Client: The target is an antirestriction protein: MEIIATIRDLRIGQDRTVVFPVTKAKVRRLFGLAEDEELHCEIVDSNLKLIKSQDDIGLISTFAELVGAVDEDLVIAVHEVTGYTIRDFVGYGFDFDECSLLPEVTTKRDLGEYWVDAIG

The starting antibody Fv, numbered sequentially along each chain, is: VH: QVQLVQSGAEVKKPGSSVKVSCRASGGNLSLRYLSWVRQAPGQGLEWMGGISLLSGTAHYAQKFQGRVTITADASTSTAYMELSSLRSEDTAVYYCARVLPLYFPDDSDSAMYMLYWGQGTLVTVSS VL: AIRMTQSPSSVSASVGDRVTITCRASQSVSDYLAWYQQKPGKAPKLLIYSASTLDSGVPSRFSGSGSGTDFTLTISSLQPEDFATYYCQQSYGNTITFGPGTKVDIK

Structure prediction before any mutation:
């Protein structure tokens, strides 16, 4: 899936919509900041409810790489079953190739008994 | 849950080498980066280096460049740290840690934080 | 290399006290800073990353602030399980450096 979010610079109130992954250096350039200047930003909108306003831009970028070839519906389903945040997915190194979306109950289940048992 | 299990404590003589293993188990679906940190008795933490388990690329702290070799076997989810030319000041607990990488296209724009830690391996270097 | 210092080196405090620990970098590390808690005989535990982001499962009495060179870890109401040594760690560029640690003891 593709991750798209709107970043707000909290000091000047400006918004920029970007496709992740992005570097913090690129975000600094979008807001006209110095190369090592502190980012005071939050996520004010995104194409994925899982992304929280205070999630780190680098974390979102790593997550975007993790899910780049994964269907959005599968990401959402696994989140609903596990309660995992993007930090949990990235930190754990979650393997979406071990999952499938219902109604294929003969494969690894993504909403049912098998996924609950396999993920924990 | 991710669990990192390290090899047991070792006693070594000066000038020898030590190789510490770190095996990921339980919920290890993908180990992207593993880091090594040591702590001398009563002292602080010191980063030694790390390795990407996807690419096999290792990175080393400048202090340890030339003395440390970090390798990995993705098929067994195991990383290894080998420190050569041991001295008494190398006496420490050696930790492996699963890294929470915050985007890695360029070192100047990435950060590494040590999220899951092994239990530590005491290496004692004495005459 | 980027040198990290911490202040104080130790503090004695009572349960319920507000404890503040500072970390200073020798040059700007932007917000690439983490805080760890370590108890005797245990591996460190990540508390805060990116200067102010609380890791999953960490109690809300912990908070981090700062940027550039000056950073603060605050424990708003100290609990018995919070007696430990606290380390900051910078991760700017291709360098990683830990601070020397701050020990928090029961008064």
């Amino acid at each position: 899936m593709e991750i798209i979010a709107t970043i707000r610079d909290l000091r000047i109130g400006q918004d920029r919509t970007v496709v992740f992954p992005v570097t913090k250096a690129k975000v600094r350039r979008l807001f006209g900041l110095a190369e090592d200047e502190e980012l005071h930003c939050e996520i004010v909108d995104s194409n994925l409810k899982l992304i929280k306003s205070q999630d780190d831009i680098g974390l979102i970028s790593t997550f975007a790489e993790l899910v780049g070839a994964v269907d959005e519906d599968l990401v959402i389903a696994v989140h609903e079953v596990t309660g995992y945040t993007i930090r949990d997915f990235v930190g754990y190194g979650f393997d979406f190739d071990e999952c499938s979306l219902l109604p294929e109950v003969t494969t690894k289940r993504d909403l049912g008994e098998y996924w609950v048992d396999a993920i924990g | 849950q991710v669990q990192l299990v390290q090899s047991g404590a070792e006693v070594k003589k000066p000038g020898s080498s030590v190789k510490v293993s770190c095996r990921a188990s339980g919920g290890n679906l993908s180990l992207r980066y593993l880091s090594w940190v040591r702590q001398a008795p009563g002292q602080g933490l010191e980063w030694m280096g790390g390795i990407s388990l996807l690419s096999g690329t290792a990175h080393y702290a400048q202090k340890f460049q030339g003395r440390v070799t970090i390798t990995a076997d993705a098929s067994t989810s195991t990383a290894y740290m080998e420190l050569s030319s041991l001295r008494s000041e190398d006496t420490a607990v050696y930790y492996c840690a699963r890294v929470l990488p915050l985007y890695f296209p360029d070192d100047s724009d990435s950060a590494m934080y040590m999220l899951y830690w092994g239990q530590g391996t005491l290496v004692t270097v004495s005459s | 290399a980027i040198r990290m210092t911490q202040s104080p080196s130790s503090v004695s405090a009572s349960v319920g006290d507000r404890v503040t620990i500072t970390c200073r970098a020798s040059q700007s590390v932007s917000d690439y800073l983490a805080w760890y808690q370590q108890k005797p005989g245990k591996a460190p535990k990540l508390l805060i990353y990116s200067a102010s982001t609380l890791d999953s499962g960490v109690p809300s009495r912990f908070s981090g602030s700062g940027s550039g060179t000056d950073f603060t870890l605050t424990i708003s109401s100290l609990q018995p399980e919070d007696f430990a040594t606290y380390y900051c760690q910078q991760s700017y560029g291709n360098t990683i450096t830990f601070g020397p640690g701050t020990k928090v003891d029961i008064k």

Consultant: All structures and binding effects here are computed predictions rather than laboratory measurements.

Client: Heavy-chain Pro101, in CDR-H3, hydrogen-bonds through its backbone to target Thr62. Does P101V impair binding?

Consultant: No, predicted binding improves greatly, and this mutant becomes the template. Val101 only grazes target Thr62 and Val90, but heavy-chain Arg32, Arg98 and Tyr116 gain contacts with target Gly93, Tyr92 and Arg87, respectively, while heavy-chain Leu102 and Tyr103 lose some packing. Removing proline's rigid ring probably lets the loop settle differently.

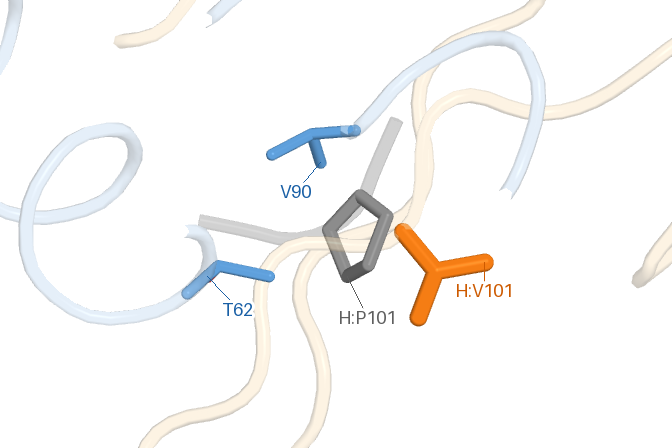
Heavy-chain P101V, with the old side chain gray, the new one orange, and target Thr62 and Val90 blue. In every panel, a dashed line is a polar contact in that particular model; the discussion ignores those that don't recur across predictions.

Client: Heavy-chain Leu29 rests against target Phe94, and light-chain Asp55 forms a salt bridge with target Arg87. True or false: heavy-chain L29I with light-chain D55Y would boost affinity.

Consultant: False; predicted affinity falls sharply, and no reliable bound structure emerges. Tyrosine cannot keep the salt bridge, a plausible cause, though either edit could contribute.

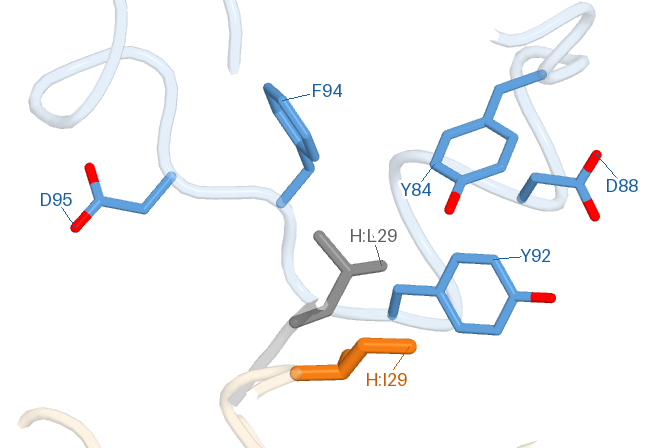
Heavy-chain L29I with target Tyr92, Phe94 and Asp95.

Client: The backbone of heavy-chain Tyr103 hydrogen-bonds to target Thr62. Is the interaction likely to be reinforced by Y103D?

Consultant: No, it is predicted to stay about the same, so the template keeps tyrosine. Asp103 sits near the like-charged target Glu65, and heavy-chain Arg98 loses its packing against target Tyr92. The backbone bond survives, which may explain the tolerance.

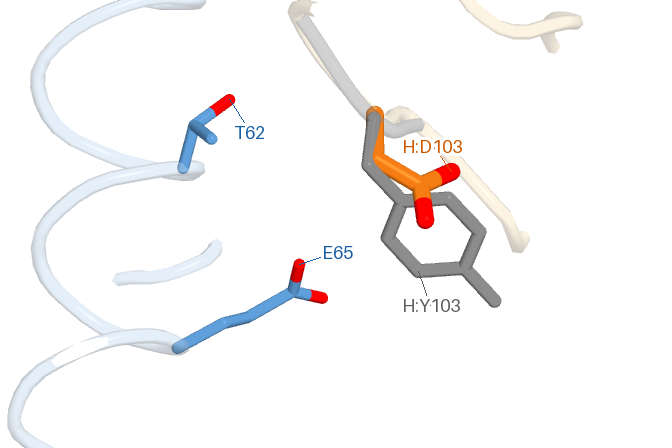
Heavy-chain Y103D with target Thr62 and Glu65.

Client: Heavy-chain Asn28 has no stable contact, while light-chain framework Tyr49 brushes target Asp56, Leu59 and Arg87. Does heavy-chain N28R with light-chain Y49H impair binding?

Consultant: Yes, modelled binding is severely impaired. The new arginine finds no lasting partner, His49 brushes only Asp56, and light-chain Ser67 loses a hydrogen bond to target Arg28. The tyrosine may help seat the light chain, but its effect is not isolated.

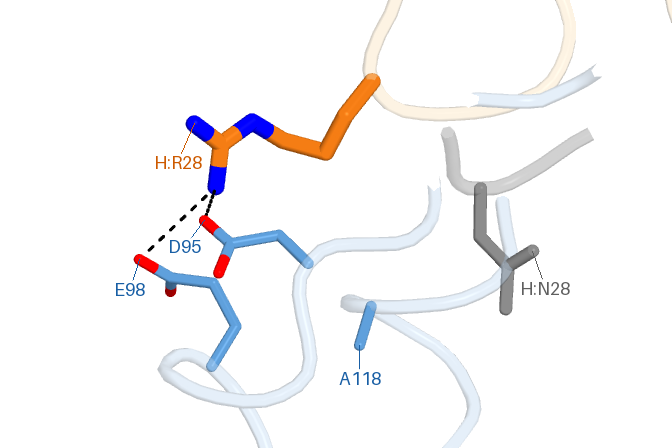
Heavy-chain N28R with target Asp95, Glu98 and Ala118, the old binder overlaid on the new pose.

Client: Heavy-chain Leu100 and Asp106 lie against target Val90 and Thr23, respectively. True or false: L100F with D106E would boost affinity.

Consultant: False; computed affinity stays level, and the template stands. Phe100 touches target Leu59, Val90 and Gly91, while Glu106 adds a hydrogen bond to target Thr23 and a salt bridge to target Arg29. Losses may offset these gains: heavy-chain Arg98 no longer packs against target Tyr92, and heavy-chain Tyr116 loses its bond to target Arg87.

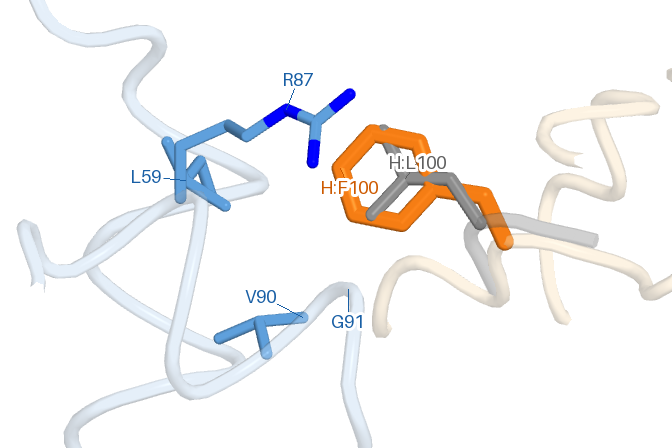
Heavy-chain L100F with target Leu59, Arg87, Val90 and Gly91.

Client: In CDR-H1, heavy-chain Asn28 lacks a steady partner and Leu29 touches target Phe94. Are N28D and L29V together likely to reinforce the interaction?

Consultant: No, the prediction leaves it as is, and neither edit is kept. Asp28 takes up the Phe94 contact as Val29 lets go, perhaps a roughly even trade.

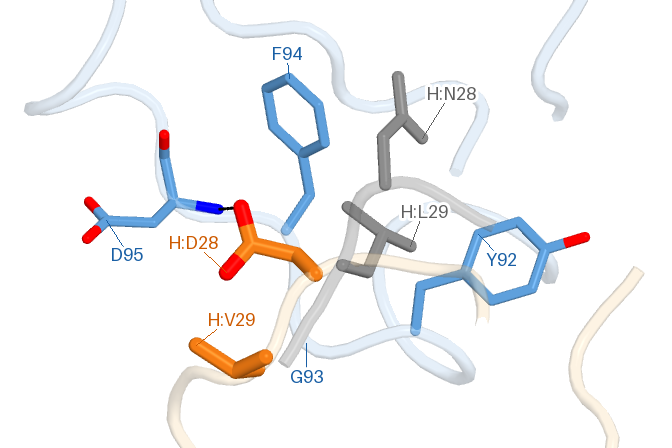
Heavy-chain N28D and L29V with target Tyr92 through Asp95, the old binder overlaid on the new pose.

Client: Heavy-chain Ser30 skims target Tyr92 and Gly93. Does S30K impair binding?

Consultant: No; predicted binding is left intact, and the template is unchanged. Lys30 forms a salt bridge with target Glu98, but the cost of shedding water and ordering a flexible side chain may cancel the benefit.

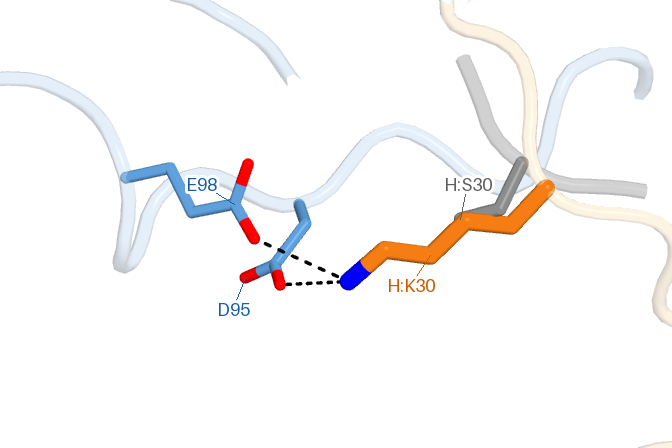
Heavy-chain S30K with target Asp95 and Glu98.

Client: Heavy-chain Leu102 nestles against target Leu59. Light-chain Asp31 pairs with target Lys24, though it lies near the like-charged target Asp56. True or false: heavy-chain L102Q with light-chain D31Y would boost affinity.

Consultant: False; expected affinity drops steeply, leaving no trustworthy complex to inspect. One edit makes a hydrophobic contact polar and the other removes a salt bridge, so either or both could be responsible.

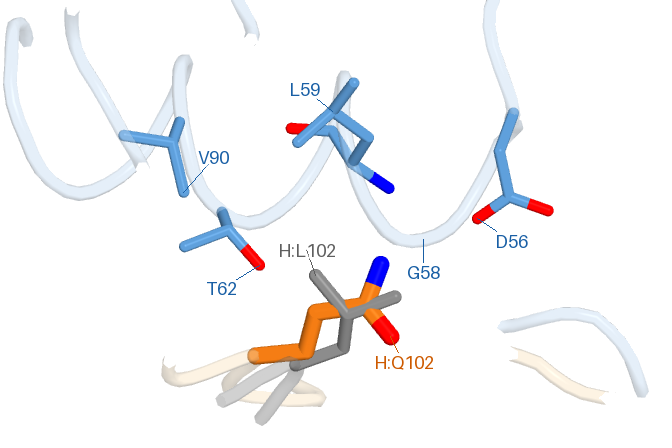
Heavy-chain L102Q with target Gly58, Leu59 and Thr62.

Client: Light-chain Tyr49 lightly contacts target Asp56, Leu59 and Arg87, and its neighbor Ser50 hydrogen-bonds to that aspartate. Is Y49W with S50N likely to reinforce the interaction?

Consultant: No, it is predicted to be badly undermined, and the antibody cannot be placed with confidence. Both replacements are larger, so they may crowd this spot and disrupt the hydrogen bond.

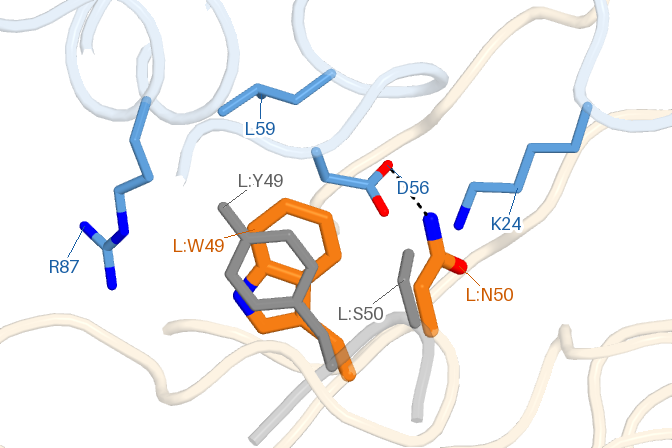
Light-chain Y49W and S50N with target Lys24, Asp56, Leu59 and Arg87.

Client: Heavy-chain Asn28 makes no persistent contact, and heavy-chain Tyr103 has its backbone bond to target Thr62. Does N28S with Y103V impair binding?

Consultant: No, it improves predicted binding, and both edits enter the template. Ser28 remains unengaged, while Val103 keeps the backbone bond and fits against target Thr62 and Glu65. That compact packing could explain the gain, but neither edit appears alone.

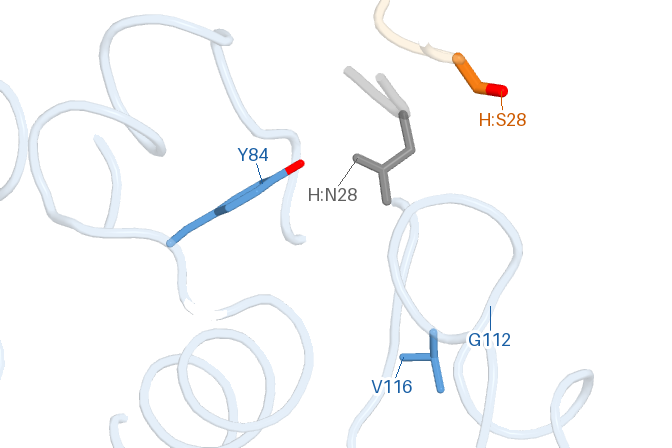
Heavy-chain N28S with target Tyr84, Gly112 and Val116.

Client: Heavy-chain Leu102 still leans on target Leu59. True or false: L102P would boost affinity.

Consultant: False; computed affinity plunges, with no dependable binding arrangement. Proline lacks leucine's reach and restricts the backbone, so it probably costs hydrophobic contact, distorts CDR-H3, or both.

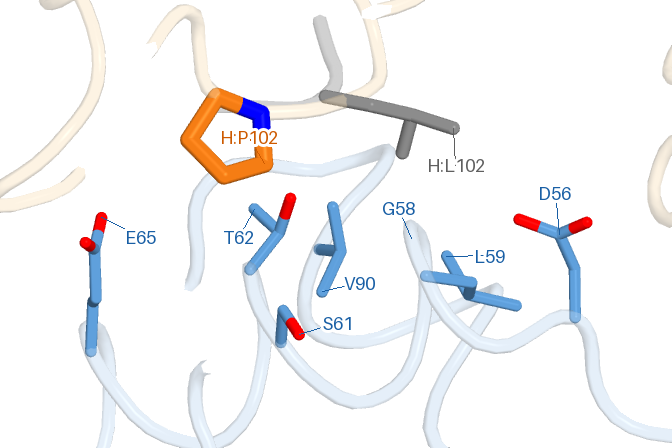
Heavy-chain L102P with target Gly58, Leu59 and Thr62.

Client: Heavy-chain Val103 contacts target Thr62 and Glu65, while heavy-chain Tyr113 has no consistent target partner. Is the interaction likely to be reinforced by V103D with Y113F?

Consultant: No, the modelled interaction weakens. Asp103 retains the backbone bond but loses valine's packing, and Phe113 stays unengaged. The lost packing is a plausible cause, consistent with aspartate merely matching tyrosine earlier, though Y113F may contribute.

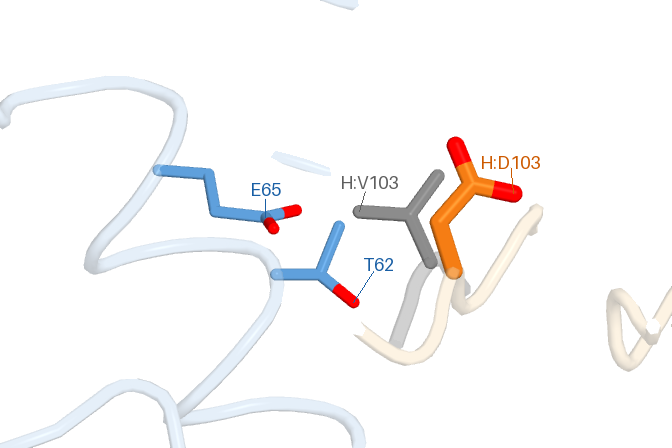
Heavy-chain V103D with target Thr62 and Glu65.

Client: Light-chain Asp55, in CDR-L2, holds its salt bridge to target Arg87. Does D55Q impair binding?

Consultant: Yes, predicted binding suffers greatly. Neutral Gln55 hardly reaches Arg87, and heavy-chain Leu115 loses its packing against target Gly91. This single edit suggests that the charge pair matters, in line with the mutant containing D55Y.

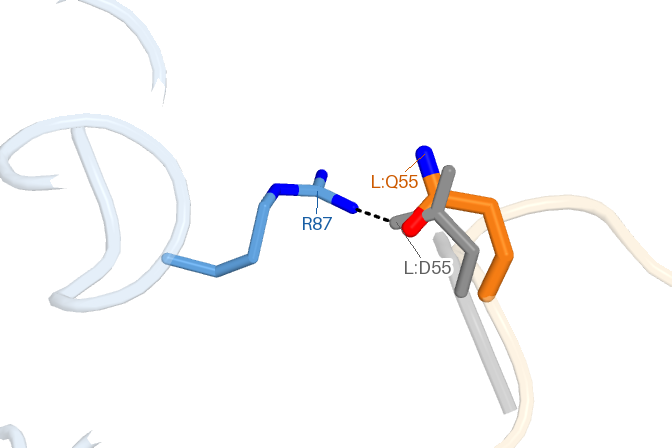
Light-chain D55Q with target Arg87.

Client: Heavy-chain Leu100 meets target Val90, and heavy-chain Pro105 lies along target Pro21, Val22 and Thr23. True or false: L100A with P105T would boost affinity.

Consultant: False; expected affinity is far lower, and the bound geometry is too uncertain to read. Alanine removes hydrophobic bulk and threonine may loosen the loop, but their effects cannot be separated.

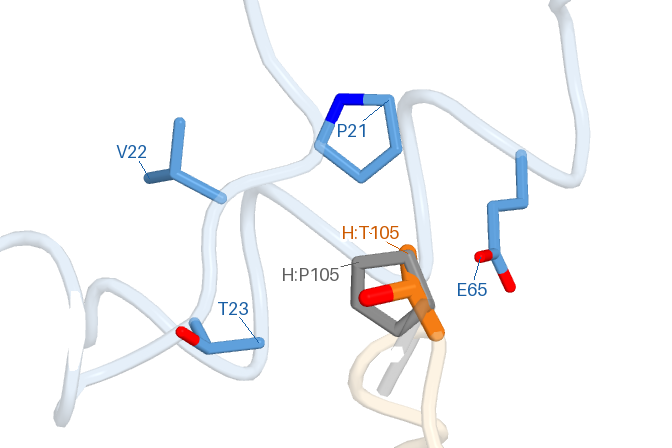
Heavy-chain P105T with target Pro21, Val22, Thr23 and Glu65.

Client: Heavy-chain Arg32 presses against target Gly93 and hydrogen-bonds to its backbone. Is R32V likely to reinforce the interaction?

Consultant: No, it is predicted to change little, so arginine stays. Val32 makes no steady contact, suggesting that the arginine's interactions bring little net benefit.

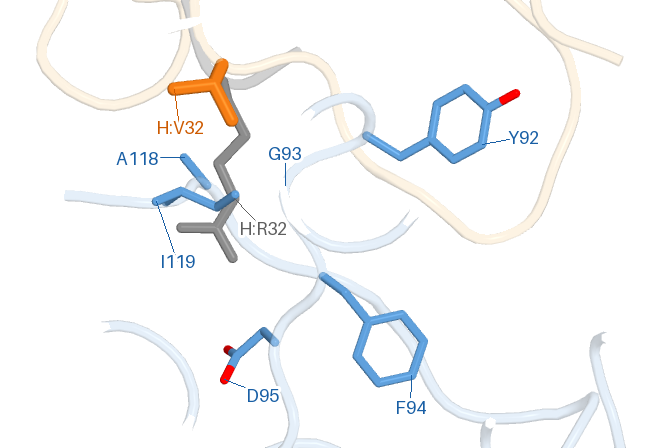
Heavy-chain R32V with target Tyr92, Gly93 and Phe94.

Client: Light-chain Ser50 hydrogen-bonds to target Asp56. Does S50E impair binding?

Consultant: Yes, modelled binding is impaired. Glu50 gains a salt bridge with target Lys24 but sits against the negatively charged Asp56. Repulsion and the lost hydrogen bond probably outweigh the new attraction.

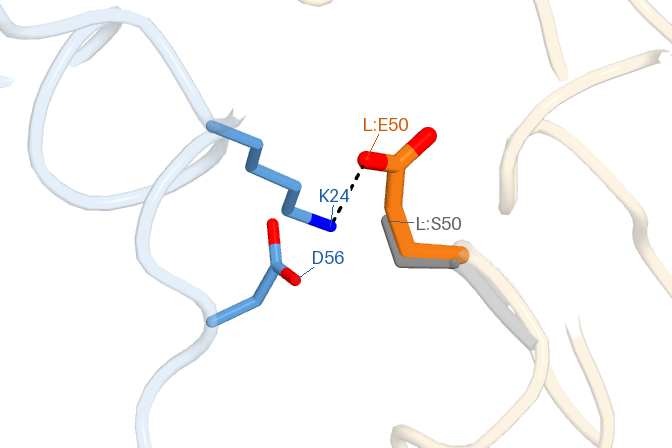
Light-chain S50E with target Lys24 and Asp56.

Client: Which design comes out best overall?

Consultant: The template carrying heavy-chain N28S, P101V and Y103V. It is predicted to bind far better than the starting antibody, with moderate confidence in the interface. Its sequence is: VH: QVQLVQSGAEVKKPGSSVKVSCRASGGSLSLRYLSWVRQAPGQGLEWMGGISLLSGTAHYAQKFQGRVTITADASTSTAYMELSSLRSEDTAVYYCARVLVLVFPDDSDSAMYMLYWGQGTLVTVSS VL: AIRMTQSPSSVSASVGDRVTITCRASQSVSDYLAWYQQKPGKAPKLLIYSASTLDSGVPSRFSGSGSGTDFTLTISSLQPEDFATYYCQQSYGNTITFGPGTKVDIK

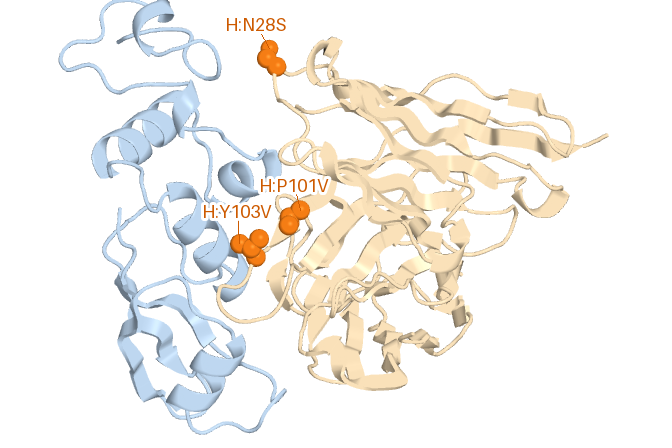
The whole final complex, with the target pale blue, the binder pale orange, and side chains that differ from the start as orange spheres.

Client: What does this target want from a binder?

Consultant: The predictions favor a largely hydrophobic CDR-H3 contact surface: heavy-chain Leu100 against target Val90, Leu102 against target Leu59, compact Val103 against target Thr62 and Glu65, and Pro105 along target Pro21 to Thr23. The clearest gain comes from valine replacing proline at heavy-chain 101, apparently by reshaping the loop. Support for Leu100, Val103 and Pro105 is less direct because it rests on paired edits.

On the light chain, they favor negatively charged Asp55 facing target Arg87 and a small hydrogen-bond donor, Ser50, facing target Asp56. Keeping light-chain Asp31 and Tyr49 also looks prudent, again on paired evidence.

They argue against proline at heavy-chain 102, removing the charge at light-chain 55, and adding negative charge at light-chain 50. Heavy-chain 30 and 32 appear more forgiving, and none of the mutants that add a salt bridge improves predicted binding.